The surface this binder covers on its target, a thiol-disulfide oxidoreductase from Actinomycetes, is mostly helical, with nonpolar side chains, a few loop prolines and several positive charges. The binder is a 65-residue miniprotein that lays two helices across it. Every structure and outcome here is a computed prediction, and none is a measurement.

The target sequence: MRRGLMLNDGDCGFCMRTAALVPRLGVDIDASTIQEVDLAALGVDADRAQVEMPYVHPDGRVDYGHRAFAAILATGPLPWRAVSRVMTSRAVDPLARRAYHWVAANREKLPGGTPSCALPPAAG

The starting binder: MSEEERRKRLIRELKIARIILDFFKGVAAIDAAEKSGGNADEAMRRLVTYTFEEIEAILDEDENQ

Computed backbone of the complex, before any changes:
């Protein structure tokens, strides 16, 4: 594959909103959902993918969770690459891991990203 | 791309990068505050929501103005 692939959970409203936001940062990745691809063919652990977002590198390596986000940022311009290095540093890595696991355990409780109400077509 | 447009893009990127770094400082502060009887779950929920919405607002603002 020419670009890495971010695989979010299509059944999670916050996850879908995150997947819509990340490409707008100017990172060099493709995006899909874990439901729309053959995870085994990509080398992705299906059980982990439901808890930690996978990122499949162009070379076939797979990162999950906060490491996946760090890898995605590393494809972007210099400010994102600097953030990626900070996220994986010895001082910040435990904080990033804690934050990610908290989000994974509570993602159904995160509002604001789920279009729970669709407005009907406006008459005027 | 003009030099002004390049500078605007860089400023936006630096704003968002700072928000991401501040997020991790917030996580560290929440860990420390747990000893003081704070509600770590509620604090994390607010921090995550705030961080996401701030980044989104910056991206939306640039596209609209």
């Amino acid at each position: 594959m020419r670009r890495g692939l971010m695989l979010n959970d299509g059944d999670c409203g916050f996850c879908m909103r995150t997947a819509a936001l990340v490409p707008r940062l100017g990172v060099d990745i493709d995006a899909s959902t874990i439901q729309e691809v053959d995870l085994a063919a990509l080398g992705v652990d299906a059980d982990r993918a439901q808890v930690e977002m996978p990122y499949v590198h162009p070379d076939g390596r797979v990162d999950y969770g906060h490491r996946a986000f760090a890898a995605i940022l590393a494809t972007g311009p210099l400010p994102w690459r600097a953030v990626s290095r900070v996220m994986t540093s010895r001082a910040v890595d435990p904080l990033a891991r804690r934050a990610y696991h908290w989000v994974a355990a509570n993602r159904e409780k995160l509002p604001g990203g789920t279009p729970s109400c669709a407005l009907p077509p406006a008459a005027g | 791309m003009s030099e002004e447009e390049r500078r605007k893009r860089l400023i936006r990127e630096l704003k968002i990068a700072r928000i991401i770094l501040d997020f991790f400082k917030g996580v560290a502060a929440i860990d420390a505050a747990e000893k003081s009887g704070g509600n770590a779950d509620e604090a994390m929920r607010r921090l995550v929501t705030y961080t996401f919405e701030e980044i989104e607002a910056i991206l939306d603002e640039d596209e609209n103005q």

Each round mutates the incumbent, the best binder so far, and is judged against it.

Q: Binder Glu13, in the first helix, rests against the target's Pro77, Pro79 and Trp80. What happens with methionine in place of Glu13?

A: Predicted binding is stronger, and this variant becomes the incumbent. Methionine touches the same residues, so the gain probably comes from removing a negative charge from among nonpolar rings.

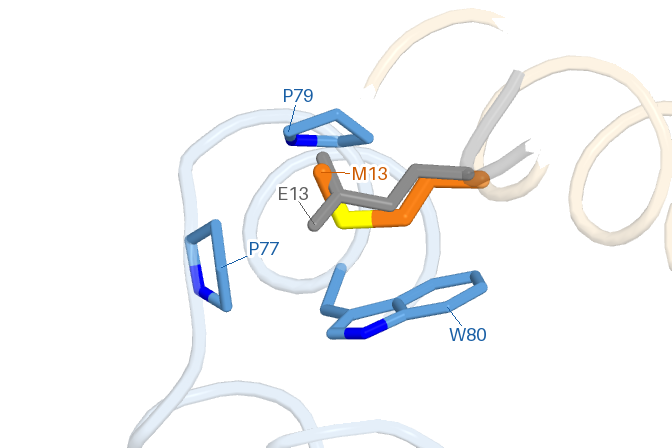
Methionine (orange) in place of Glu13 (gray), with the target's Pro77, Pro79 and Trp80 in blue. These views use one predicted model apiece and draw its polar contacts as dashes; the text counts only contacts that most of the models share.

Q: In the second helix, binder Phe52 lies against the target's Phe14, Arg17 and Leu21. What about tyrosine in place of Phe52?

A: Predicted binding is about the same, so phenylalanine stays. Tyrosine keeps those partners and adds target Thr18 and Pro111, while binder Val48 reaches target Phe14. Binder Glu56 loses its salt bridge to target Arg17, which may offset the gains.

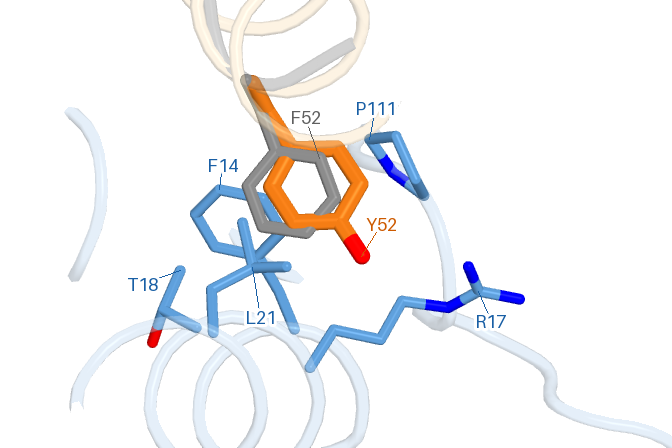
Tyrosine in place of Phe52, with target Phe14, Arg17, Thr18, Leu21 and Pro111.

Q: Binder Asp31 forms a salt bridge with target Arg98, and binder Leu59 touches target Leu21 and Arg24. What follows from proline in place of Asp31 and phenylalanine in place of Leu59?

A: The pair is predicted to destabilize the complex greatly and is dropped. Phe59 adds target Leu25, but Pro31 makes no lasting contact. Binder Glu34 and Asp60 lose their salt bridges, and binder Ile55 leaves target Leu21. Proline may distort the first helix, or the larger ring may crowd the second; this round cannot separate them.

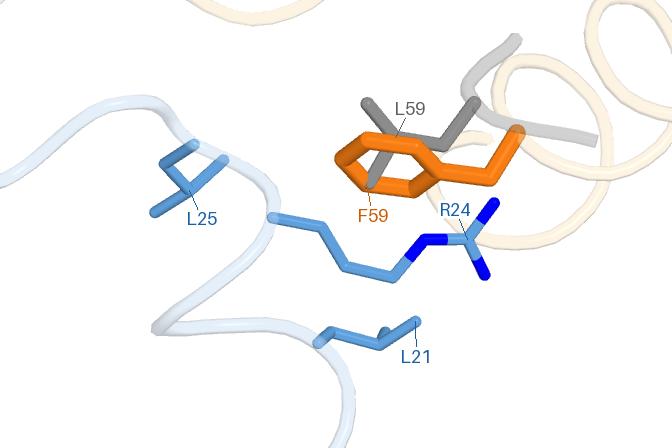
Phenylalanine in place of Leu59, with target Leu21, Arg24 and Leu25.

Q: How does serine in place of Phe52 fare, where the ring meets target Phe14, Arg17 and Leu21?

A: Predicted binding is weaker, and the incumbent stands. Serine only grazes the target's Phe14 and Leu21, and is probably too small and polar to cover this patch.

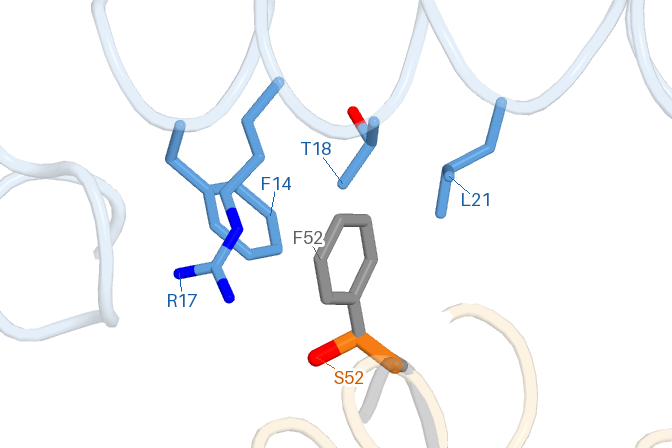
Serine in place of Phe52, with target Phe14, Arg17, Thr18 and Leu21.

Q: Binder Asp41, in the second helix, hydrogen-bonds to target Trp102. What does asparagine in place of Asp41 do?

A: It leaves predicted binding essentially unchanged and is not kept. Asparagine makes the hydrogen bond too, suggesting that this contact needs no charge.

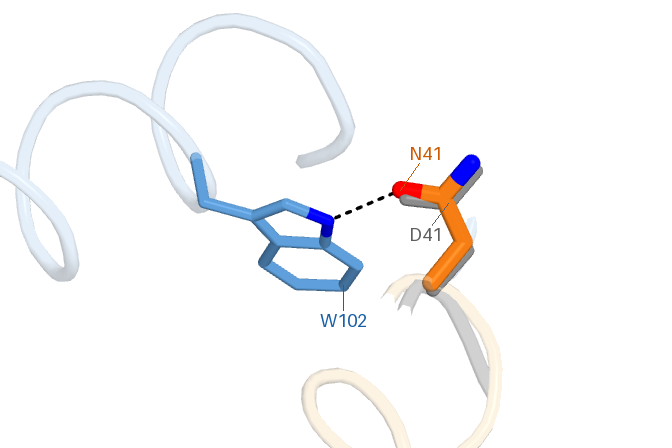
Asparagine in place of Asp41, beside target Trp102.

Q: The binder's own Leu21, in the first helix, touches target Val86. What comes of alanine in place of Leu21?

A: The complex is predicted to be about as stable as before, and leucine stays. Alanine has no persistent partner, and binder Ile16 loses touch with target Leu25, so these contacts seem to contribute little.

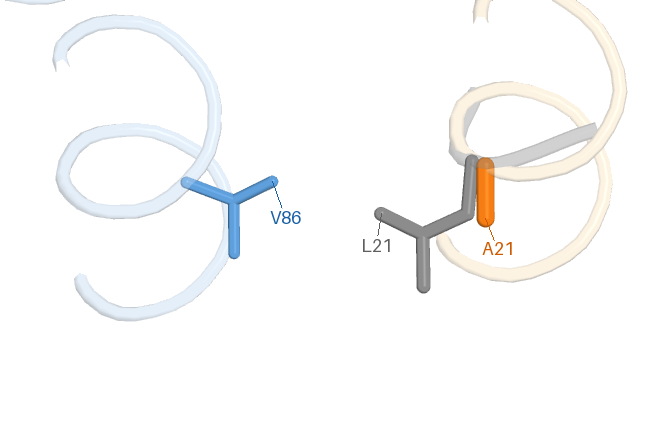
Alanine in place of binder Leu21, near target Val86.

Q: Binder Ala28 sits against target Leu95, and binder Ile55 against target Leu21. What happens with proline in place of Ala28 and aspartate in place of Ile55?

A: Predicted binding is far weaker, and both are discarded. No reliable bound arrangement emerges, so there are no new contacts to read. Proline inside a helix and a charge facing leucine are both plausible causes.

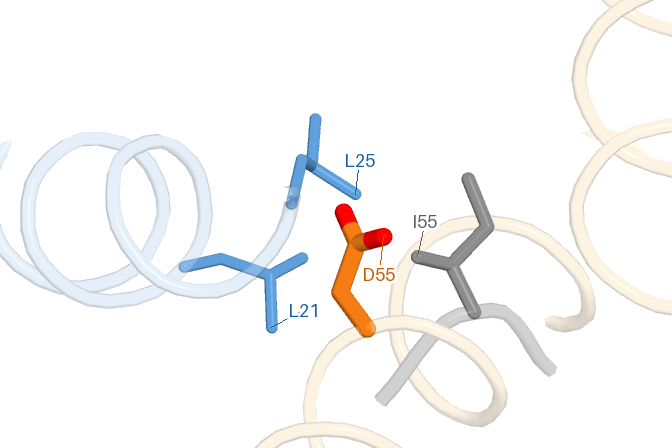
Aspartate in place of Ile55, overlaid on the earlier design's pose, with target Leu21 and Leu25.

Q: Binder Arg45 lies along target Trp102. What about proline in place of Arg45?

A: This mutation is predicted to destabilize the complex and is set aside. Pro45 still touches the tryptophan, and binder Val27 and Val48 gain target Ala99 and Phe14, respectively. However, binder Asp41 loses its hydrogen bond and binder Met44 loses target Ala99. Proline lacks the backbone hydrogen that bonds to the preceding helical turn, so it probably unsettles these neighbours.

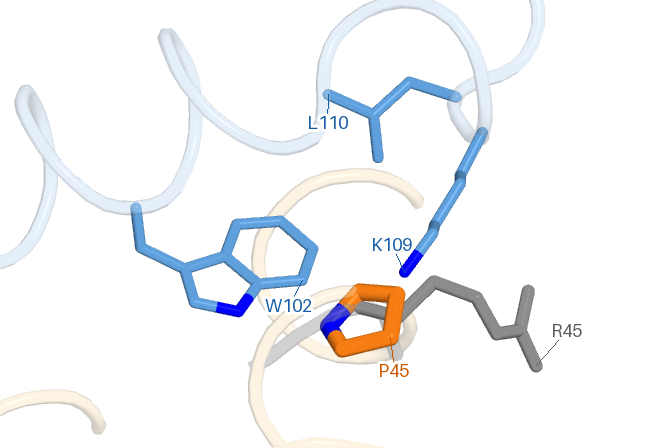
Proline in place of Arg45, with target Trp102, Lys109 and Leu110.

Q: The incumbent's Met13 meets target Pro77, Pro79 and Trp80. How does glutamine in place of Met13 compare?

A: Predicted binding holds level, so methionine remains. Glutamine keeps the same partners. That a neutral polar side chain serves as well supports the idea that glutamate's charge is the drawback here.

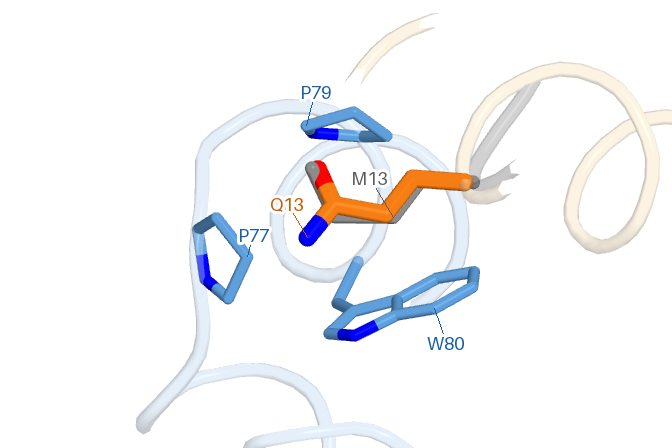
Glutamine in place of Met13, with target Pro77, Pro79 and Trp80.

Q: Binder Phe52 touches the target's charged Arg17 as well as its Phe14 and Leu21. What does glutamate in place of Phe52 bring?

A: Weaker predicted binding, which leaves the incumbent in place. Glutamate forms a salt bridge with target Arg17 and still touches target Leu21, but loses target Phe14, while binder Ile55 slips off that leucine. The charge pair apparently cannot repay the lost nonpolar contact.

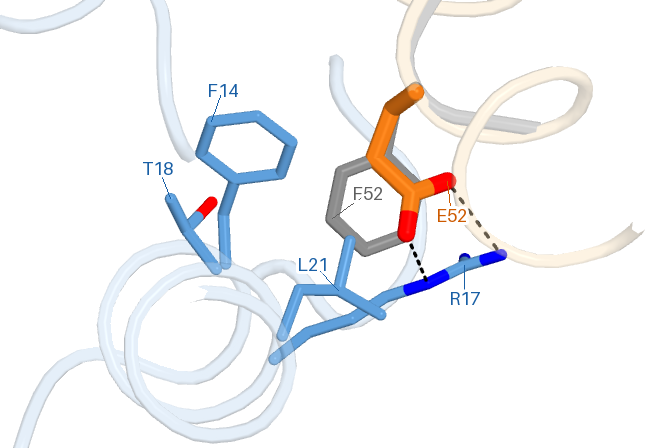
Glutamate in place of Phe52, with target Phe14, Arg17, Thr18 and Leu21.

Q: Binder Ile30, in the first helix, only brushes target Arg98. What happens with threonine in place of Ile30?

A: No real change in binding is predicted, and isoleucine stays. Threonine gains a hydrogen bond to that arginine, but the bond may merely replace ones both partners could make with water.

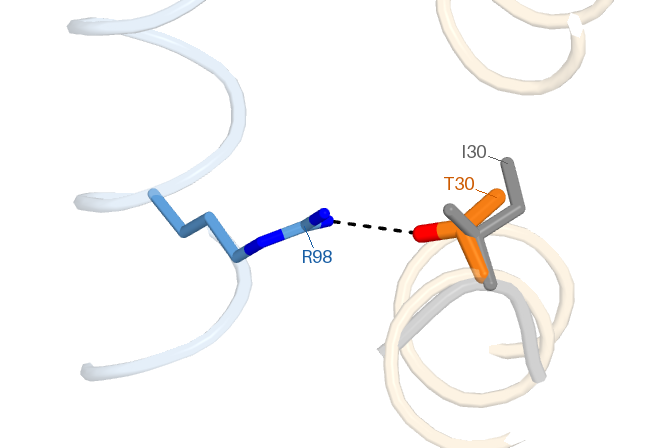
Threonine in place of Ile30, beside target Arg98.

Q: And aspartate in place of Phe52, whose ring leans on target Phe14, Arg17 and Leu21?

A: It is predicted to destabilize the complex severely and is rejected. The binder cannot be placed on the target with confidence. Aspartate is short, like serine, and charged, like glutamate, so it may combine their drawbacks.

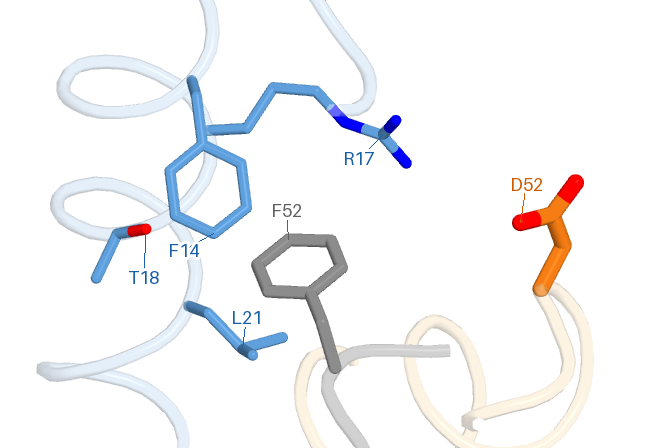
Aspartate in place of Phe52, overlaid on the earlier design's pose, with target Phe14, Arg17, Thr18 and Leu21.

Q: Binder Ile16 nestles against target Leu25 and Trp80, while binder Asp41 bonds to target Trp102. What follows from glutamate in place of Ile16 and glutamate in place of Asp41?

A: Together they weaken predicted binding, and neither is kept. Glu41 preserves the hydrogen bond. Glu16 keeps target Trp80, which binder Ile20 now also touches, but loses target Leu25. A charge in that nonpolar spot is the likelier cause, though neither mutation is tested alone.

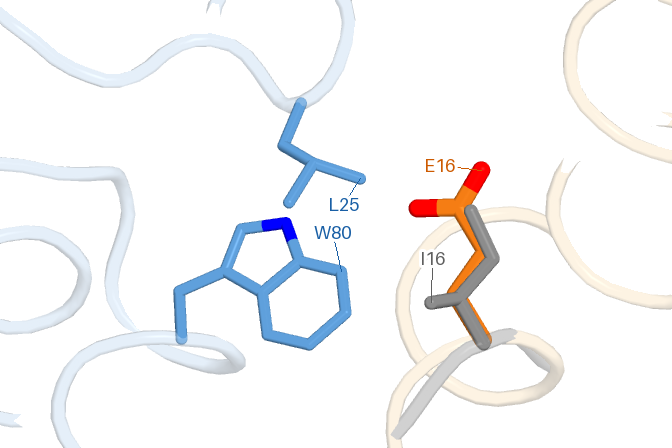
Glutamate in place of Ile16, with target Leu25 and Trp80.

Q: Binder Met13 touches target Pro77, Pro79 and Trp80, and binder Phe52 touches target Phe14, Arg17 and Leu21. What about asparagine in place of Met13 together with tyrosine in place of Phe52?

A: The pair is predicted to stabilize the complex, and both pass into the new incumbent. Asn13 gives up only target Pro77; Tyr52 keeps the ring's partners and adds target Pro111. Binder Val48 gains target Phe14, while binder Ile55 and Leu59 leave target Leu21 and binder Glu56 loses its salt bridge.

These contacts do not clearly explain the gain. Tyrosine alone makes little difference and asparagine is never tried alone, so the credit belongs to the combination.

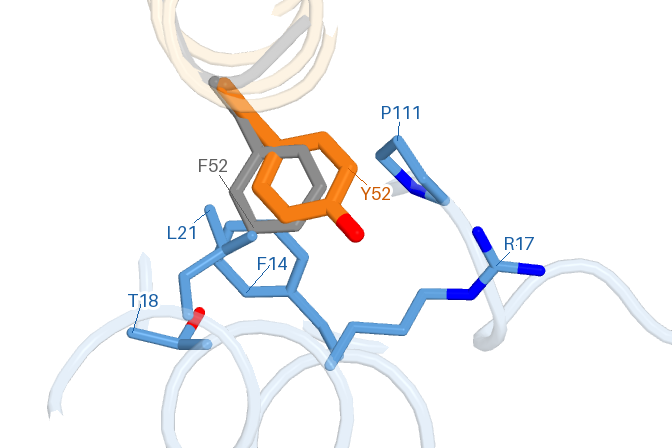
Tyrosine in place of Phe52, with target Phe14, Arg17, Thr18, Leu21 and Pro111.

Q: Binder Asp41 still bonds to target Trp102, whereas binder Ala57, in the same helix, has no regular target partner. How do asparagine in place of Asp41 and glutamate in place of Ala57 fare?

A: Predicted binding hardly moves, and the incumbent stays. Asn41 retains the hydrogen bond and Glu57 stays clear of the target, probably leaving its charge in water.

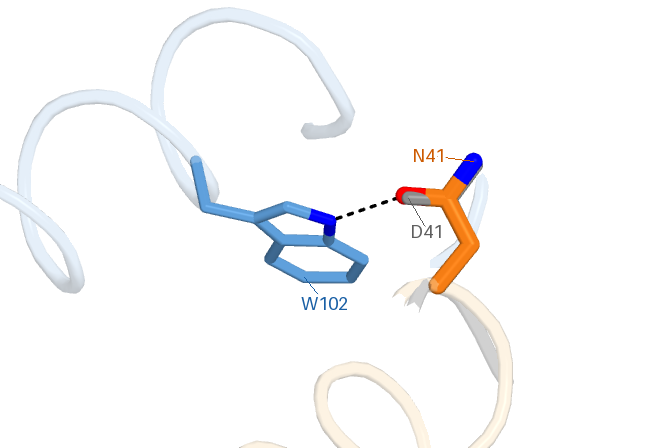
Asparagine in place of Asp41, beside target Trp102.

Q: Binder Arg12, in the first helix, hydrogen-bonds to the backbone of target Arg24. What does lysine in place of Arg12 do?

A: Predicted binding is weaker, so arginine is retained. Lysine makes no sustained contact despite carrying the same charge. The bond probably depends on the reach and shape of arginine's guanidinium group.

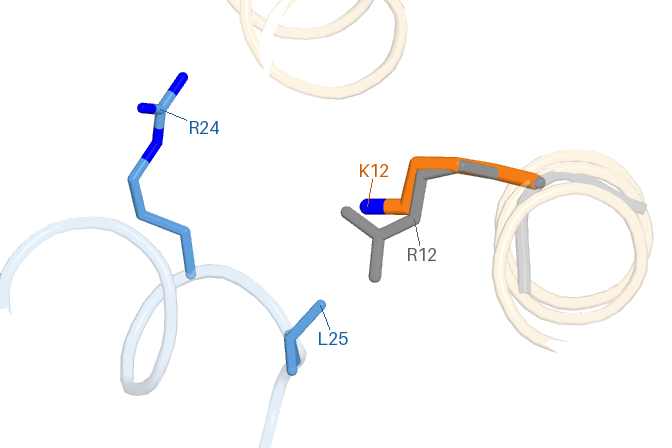
Lysine in place of Arg12, with target Arg24 and Leu25.

Q: In the first helix, binder Leu10 touches target Pro79, and binder Ala29 has no consistent target contact. What comes of phenylalanine in place of Leu10 and leucine in place of Ala29?

A: The predicted stability of the complex is much the same, and neither is adopted. Phe10 meets the same proline and Leu29 finds no partner, so the extra bulk seems to cover nothing new.

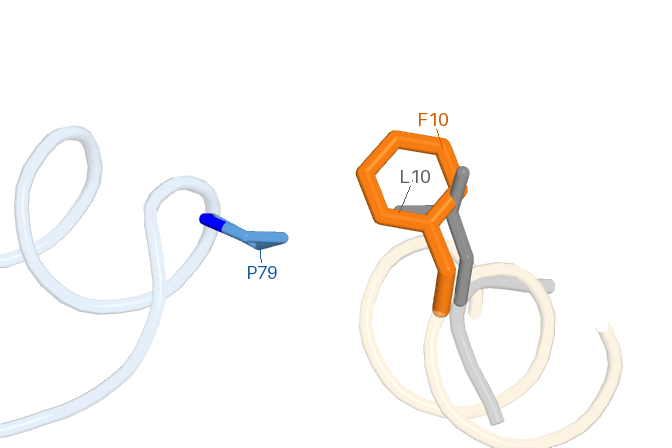
Phenylalanine in place of Leu10, beside target Pro79.

Q: What happens in this incumbent with just asparagine in place of Asp41, the hydrogen-bond partner of target Trp102?

A: Binding is predicted to stay about level, and aspartate remains. The hydrogen bond survives again, consistent with either side chain serving as an acceptor.

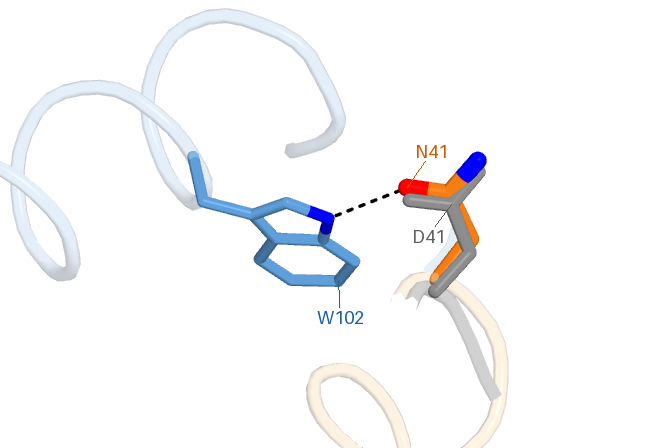
Asparagine in place of Asp41, beside target Trp102.

The best design overall has asparagine in place of Glu13 and tyrosine in place of Phe52. Its predicted binding is far stronger than the starting binder's, and its interface is modelled with confidence.

Its sequence: MSEEERRKRLIRNLKIARIILDFFKGVAAIDAAEKSGGNADEAMRRLVTYTYEEIEAILDEDENQ

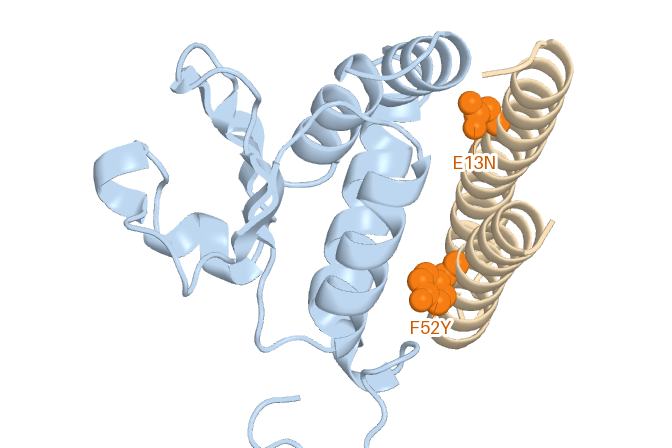
The whole final complex, with the target pale blue, the binder pale orange and the side chains that differ from the start as orange spheres.

What, then, does this target want? Along the binder's first helix, the predictions favor an uncharged residue at position 13, facing target Pro79 and Trp80, and arginine over lysine at 12, reaching the target backbone. Position 16 is probably best kept nonpolar. Binder Ile20, Phe23, Phe24 and Val27 cover the nonpolar surface from target Val83 to Ala99, though no round tests them.

Along the second helix, the predictions favor an aromatic ring at 52, against target Phe14, Arg17 and Leu21, with tyrosine plus Asn13 the best combination tried. Binder position 41 takes either aspartate or asparagine as an acceptor for target Trp102, which binder Met44, Arg45 and Val48 also touch. In the model, binder Asp31 pairs with target Arg98, and binder Asp60 and Glu63 with target Arg24, although their separate worth is untested.

The predictions disfavor small polar or acidic residues at 52, negative charge against the nonpolar patches, and proline within the helices, since every variant with a new proline has weaker predicted binding. An added hydrogen bond, salt bridge or bulkier side chain is no assurance of a predicted gain.